Side-chain edits in a minibinder for Kocuria ThsB

The target is a Thoeris protein ThsB TIR-like domain-containing protein from Kocuria, or possibly one domain of it: MAPKTVFLAFAEQDELFRDLFTAQWARAGDQARFLDSPGDGTCPGEWKKDVRERIRACDGVIALVGGYTPDSAEALWQIRCAVDAGKPLLGLWVETGHRAKPMEMGPARCESWTWENIGDFINRL

The starting binder has 71 residues: SPDEDFIRALRDLGRIAEAHKEKIQRDGDEARAAGDKKGERTAREAFRKLVEVVAEDFEQIVKNYREALAQ

The predicted pose of the binder on its target:
Amino acid sequence: MAPKTVFLAFAEQDELFRDLFTAQWARAGDQARFLDSPGDGTCPGEWKKDVRERIRACDGVIALVGGYTPDSAEALWQIRCAVDAGKPLLGLWVETGHRAKPMEMGPARCESWTWENIGDFINRL
Amino acid sequence: SPDEDFIRALRDLGRIAEAHKEKIQRDGDEARAAGDKKGERTAREAFRKLVEVVAEDFEQIVKNYREALAQ
């Protein structure tokens, strides 16, 4: 009964929301583990491969979706990796003014940032 | 305890807010020194967003605390 592992996909410009997500989840307890992409400085080919491998090892993916997402090659690669690997994928809106689901998400849903929605997703994994 | 959870949440929010404020200030200072007007506007907008997001999380932290005390 190992805890579920969830990958956080996000545009570099949305790092604030990644930080808030992890701090908020730590307040709720360790019912799931979260990880994300490696840091900057990794060459592009190695970064893309490492991200794909990390996502393939996860039980599901949460994408933090905002106005930067459609212009972020890195965020879109992370989403594509989730879809290509057939991982459960949930989008979370980080902004009220930028609620356009990236085409790369396919049939995956984007939902409001609530701990009910996040918890429901994790419980289905 | 609810008191300990509340204090920890406030400290975490403060740490995150301060770190991002410092990054935004550095970016704004660099843009100003380079004459980059778009970069200066970007920094001002990022700061406004930081303030709004921090205020929203603070309100949620207080709400969670009050709910925990009601139990």

The target site centers on a helical patch of hydrophobic residues, L16, F17 and L20. Around it lie the acidic D14, E15, D19 and E95, the loop residues Q13 and Y68, and, farther along the helical surface, A23, Q24 and R27. All structures and effects on binding here are computed, so they are plausible estimates and not measurements.

The binder presents two helices. On helix 1, A9 rests against target R27, I16 covers target D19 and L20, and H20 touches target E15 and L16 while hydrogen bonding to D19. Helix 2 contributes K49, L50, V53, D57 and I61. Each design is made from, and compared with, the parent sequence, meaning the best one so far.

What does D12Y do on helix 1? Predicted affinity decreases sharply. Binder D12 only grazes target A23, and with tyrosine there the complex cannot be modelled reliably. The ring may be too bulky, or the negative charge may matter, but so light a contact does not settle the cause.

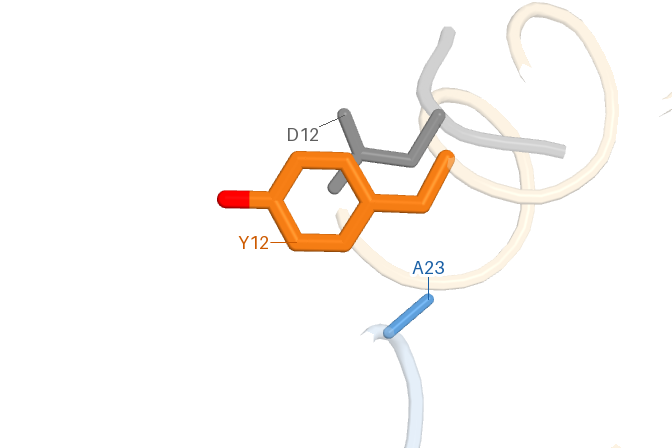
D12Y beside target A23, with the old side chain in gray, the new one in orange and target residues in blue. Only one of the repeated predictions is pictured each time, with dashes for its possible hydrogen bonds; the discussion ignores those that don't recur across predictions.

How do I16H and D57N fare together? The design ranks far worse. In the parent sequence, I16 lies against target D19 and L20, while D57 hydrogen bonds to target Q24 and forms a salt bridge with R27. The variant has no dependable binding arrangement. Making a packing residue polar and neutralizing an acid could each do harm, and their effects cannot be separated here.

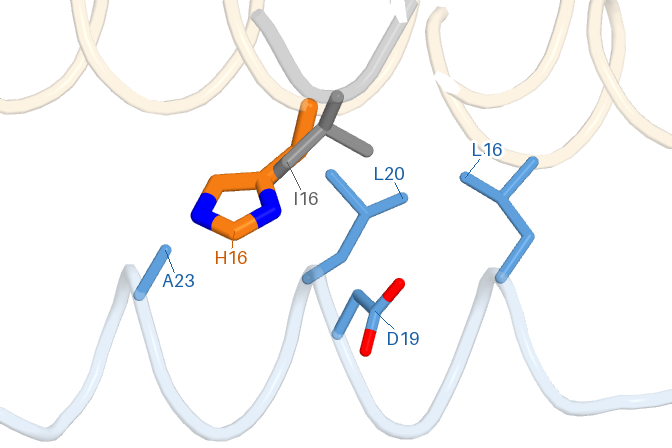
I16H with target L16, D19, L20 and A23.

What happens with D57G alone? This edit is expected to reduce affinity, and the binder's placement becomes uncertain. Glycine has no side chain to reach target Q24 or R27, and its flexibility may also loosen helix 2.

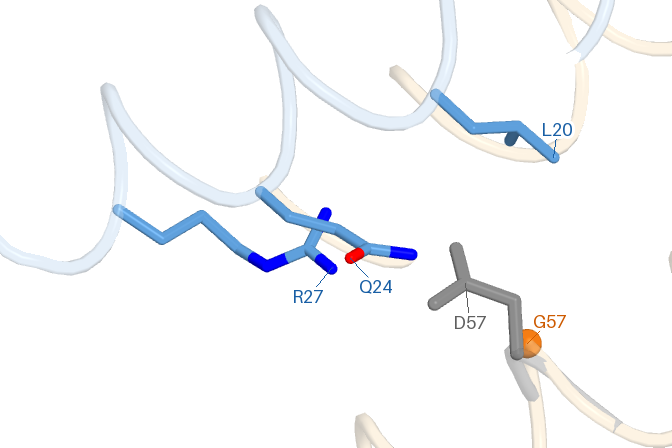
D57G overlaid on the parent's pose, with target L20, Q24 and R27.

How does helix 2 respond to L50Y? The design ranks much worse. Binder L50 makes a hydrophobic contact with target L16, whereas the tyrosine variant finds no clear position on the target. A large, rigid ring with a polar tip probably fits poorly where two leucines meet.

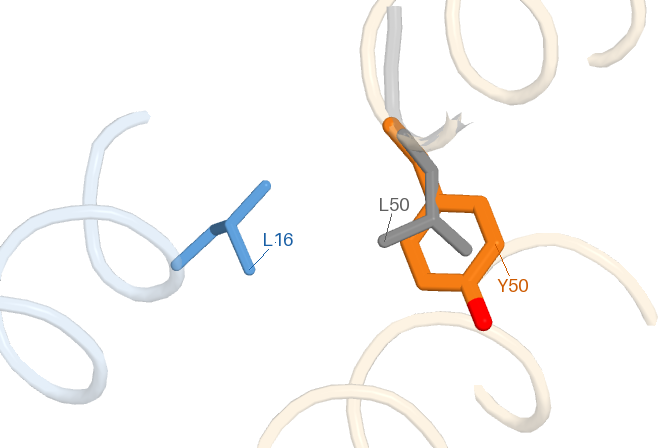
L50Y overlaid on the parent's pose, beside target L16.

What is the effect of K23H on helix 1? Predicted affinity decreases greatly. Binder K23 has no consistent contact with the target, yet the variant yields no trustworthy complex. The contacts do not explain this, although lysine might support the helix or attract the acidic site from a distance.

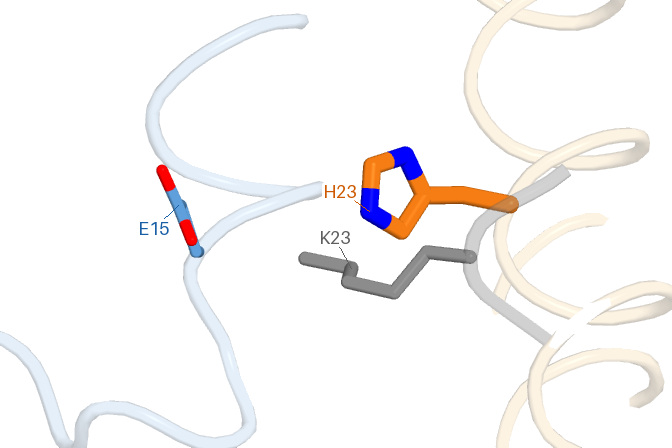
K23H with target E15.

What follows from L50N? It is expected to reduce affinity strongly. Leucine's contact with target L16 gives way to an unresolved interface. Asparagine is fairly close to leucine in size but is polar and less suited to a helix. Together with L50Y, this suggests that the position needs both moderate size and a nonpolar surface.

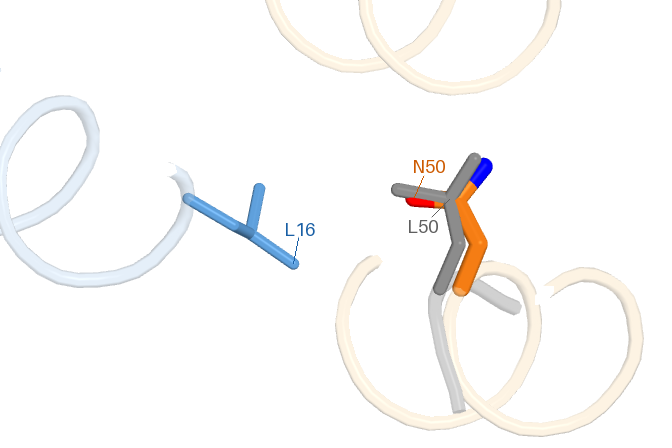
L50N overlaid on the parent's pose, beside target L16.

Where does the pair E52R and I61V rank? It ranks better and becomes the parent sequence. On helix 2, the smaller V61 touches target R27 just as isoleucine does, and neither residue at position 52 holds a lasting target contact. Binder V53 also loses contact with target L16. Swapping a negative charge for a positive one may suit the acidic site, but the contacts show no clear cause, and neither edit can take sole credit.

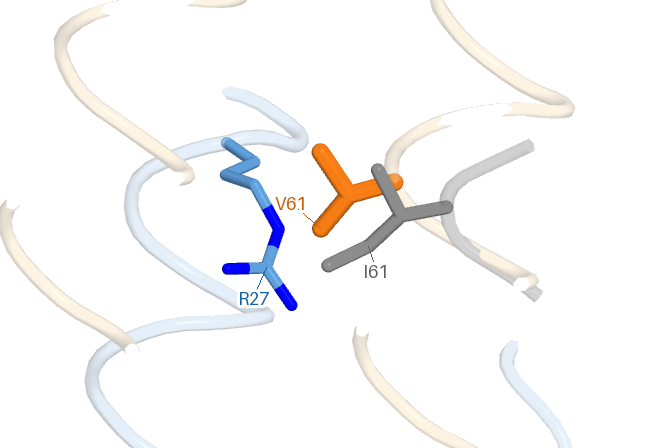
I61V beside target R27.

What does D57P do to this parent sequence? Predicted affinity decreases steeply. Aspartate's links to target Q24 and R27 are unavailable to proline, and no reliable complex emerges. Proline also lacks the backbone NH needed for helical hydrogen bonding, so it probably distorts helix 2.

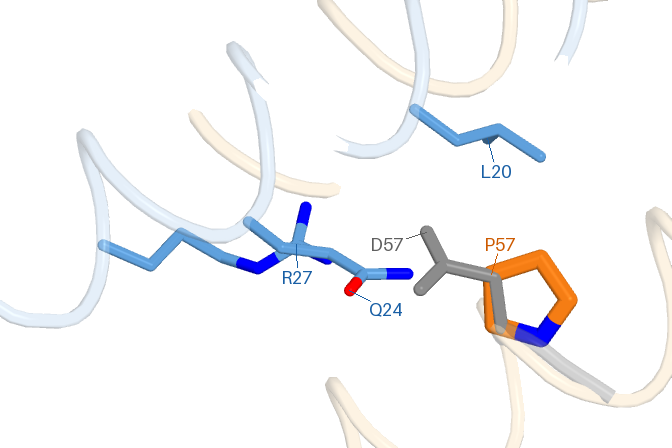
D57P overlaid on the parent's pose, with target L20, Q24 and R27.

How does a design with L13I and K49G compare? It ranks worse. On helix 1, L13 only brushes target L20, while I13 sits against Q24. On helix 2, K49 lies against target F17 and forms a salt bridge with E95, while glycine merely skims F17, V94, E95 and T96.

The whole binder shifts. Its D12 and K38 gain salt bridges with target R27 and D71, respectively, and its T42 meets target G67. Meanwhile, binder H20 loses target E15, L50 loses L16, and D57 loses its hydrogen bond to Q24. Removing the lysine may release an anchor, though L13I could also contribute.

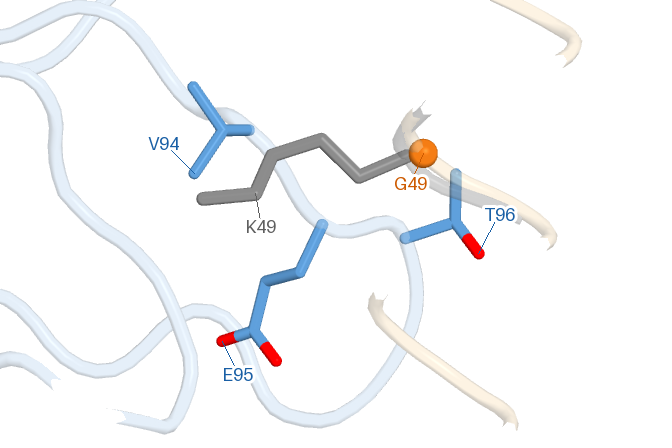
K49G with target V94, E95 and T96, the parent binder overlaid on the new pose.

What comes of D57E? Predicted affinity increases greatly, and the edit is carried forward. Glutamate is one methylene longer than aspartate. It keeps the hydrogen bond to target Q24 and adds packing against L20, but gives up the salt bridge with R27. Binder D12 now makes that bridge and rests on target A23, and binder R8 meets R27 as V61 leaves it. The extra reach plausibly lets position 57 cover the hydrophobic patch while helix 1 takes over the arginine.

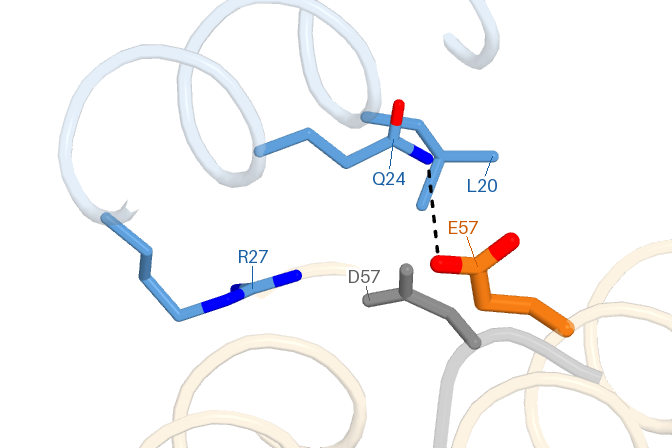
D57E with target L20, Q24 and R27.

How does K49M affect the ranking? The design ranks far worse. In the current parent sequence, K49 forms salt bridges with target D14 and E95 and lies against F17. With methionine, the binder cannot be placed with confidence. Methionine offers a similarly long, flexible chain without the charge, which points to the salt bridges as the important feature.

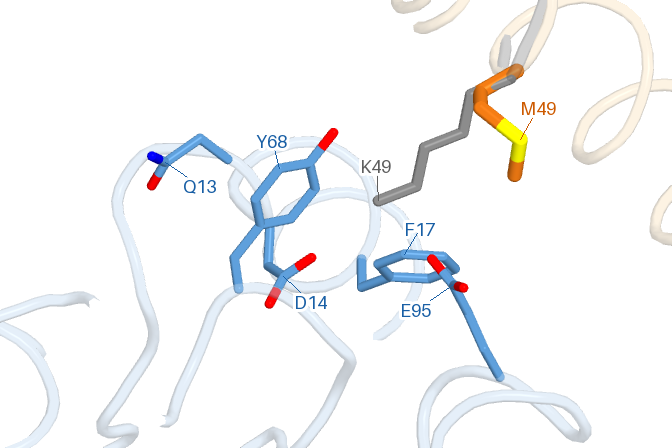
K49M overlaid on the parent's pose, with target Q13, D14, F17, Y68 and E95.

What about R52A on helix 2? It is expected to reduce affinity. Neither arginine nor alanine contacts the target consistently here, but binder K49 loses its salt bridge with target D14. R52 may therefore help indirectly, perhaps by keeping this part of the helix drawn toward the acidic loops.

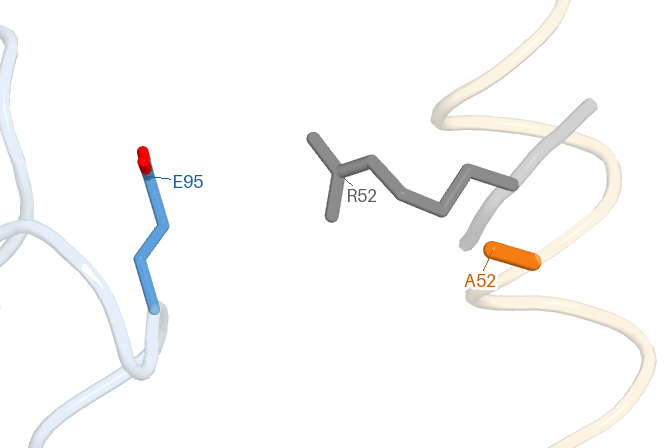
R52A with target E95.

What does the charge reversal R8E produce? Predicted affinity is about the same, and the parent sequence keeps R8. Both side chains reach from helix 1 to lie against target R27, which suggests that this contact depends little on charge. Placing an acid next to an arginine does not guarantee a salt bridge.

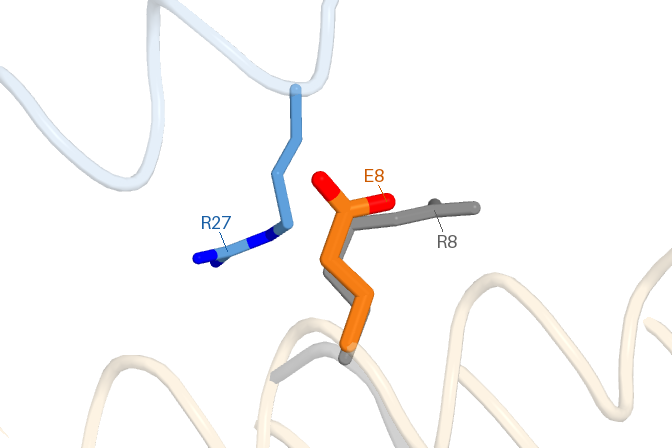
R8E beside target R27.

What results from combining I16V and K49D? The design ranks much worse and has no well-defined interface. Valine shortens the side chain that covers target D19 and L20. Aspartate puts a negative charge where lysine pairs with target D14 and E95. Repulsion is a likely cause, consistent with K49M, but the contribution of I16V is unknown.

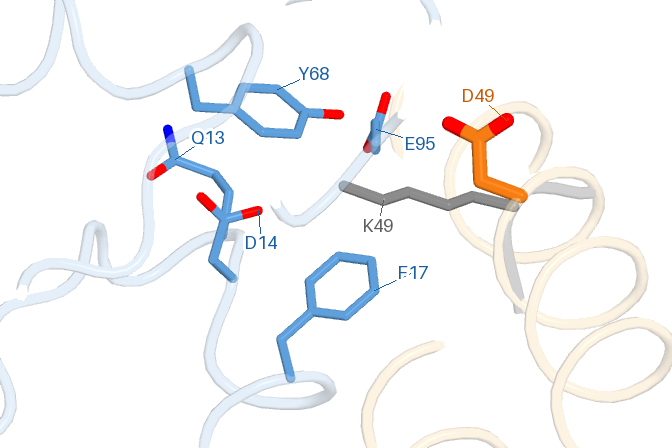
K49D overlaid on the parent's pose, with target Q13, D14, F17, Y68 and E95.

How does K49R fare? It is expected to enhance affinity and joins the parent sequence. Arginine keeps lysine's salt bridges with target D14 and E95, adds a hydrogen bond to the backbone of Q13, and lies against Y68 instead of F17. Binder R52 also gains a salt bridge with target E95. The broad guanidinium group of R49 probably suits these loops because it can donate hydrogen bonds in several directions while retaining the positive charge.

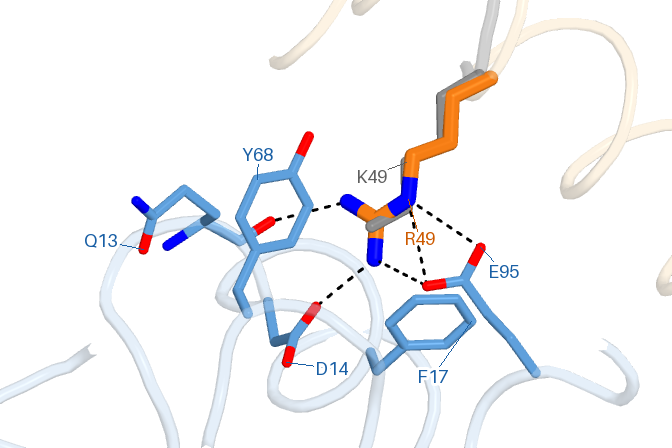
K49R with target Q13, D14, F17, Y68 and E95.

What does I16S do on helix 1? Predicted affinity decreases sharply. Isoleucine covers target D19 and L20, whereas the serine variant has no dependable placement. Small, polar serine presumably leaves that surface poorly packed. A need for nonpolar bulk also fits the designs containing I16H and I16V, although each carries another edit.

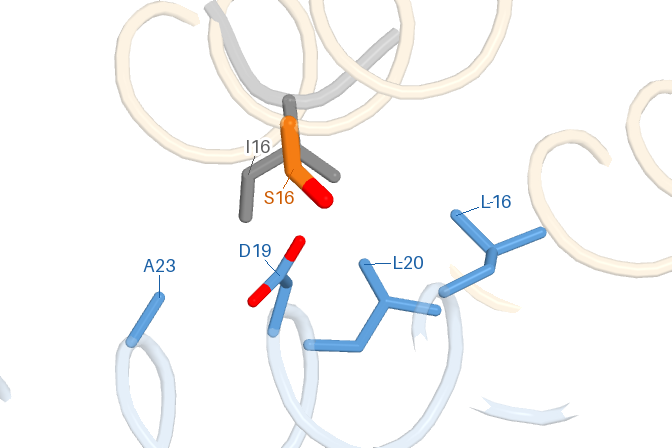
I16S overlaid on the parent's pose, with target L16, D19, L20 and A23.

The best design overall carries K49R, E52R, D57E and I61V, ranks far better than the start, and has a confidently predicted interface: SPDEDFIRALRDLGRIAEAHKEKIQRDGDEARAAGDKKGERTAREAFRRLVRVVAEEFEQVVKNYREALAQ

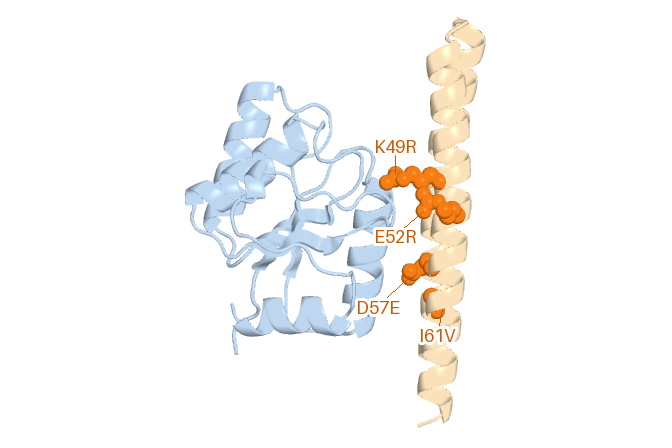
The whole final complex, with the target in pale blue, the binder in pale orange and the side chains that differ from the start as orange spheres.

Against this target, the predictions favor a nonpolar center flanked by suitably placed charges. In the center, binder I16, L50 and V53 cover target L16, F17 and L20, with binder H20 hydrogen bonding to target D19 alongside. Toward the acidic loops, long positive side chains are favored: arginine at binder position 49 for target D14 and E95, supported by arginine at 52. On the other flank, glutamate is preferred at binder position 57, where it reaches target L20 and Q24, while binder D12 pairs with target R27 and binder R8 and A9 rest against it. Position 8 tolerates either charge.

The predictions argue against polar or aromatic replacements at binder position 50, serine at 16, loss of positive charge at 49 or 52, and glycine or proline at 57. They also favor keeping binder D12 and K23, since a residue that makes little direct contact in the starting model is not necessarily free to change.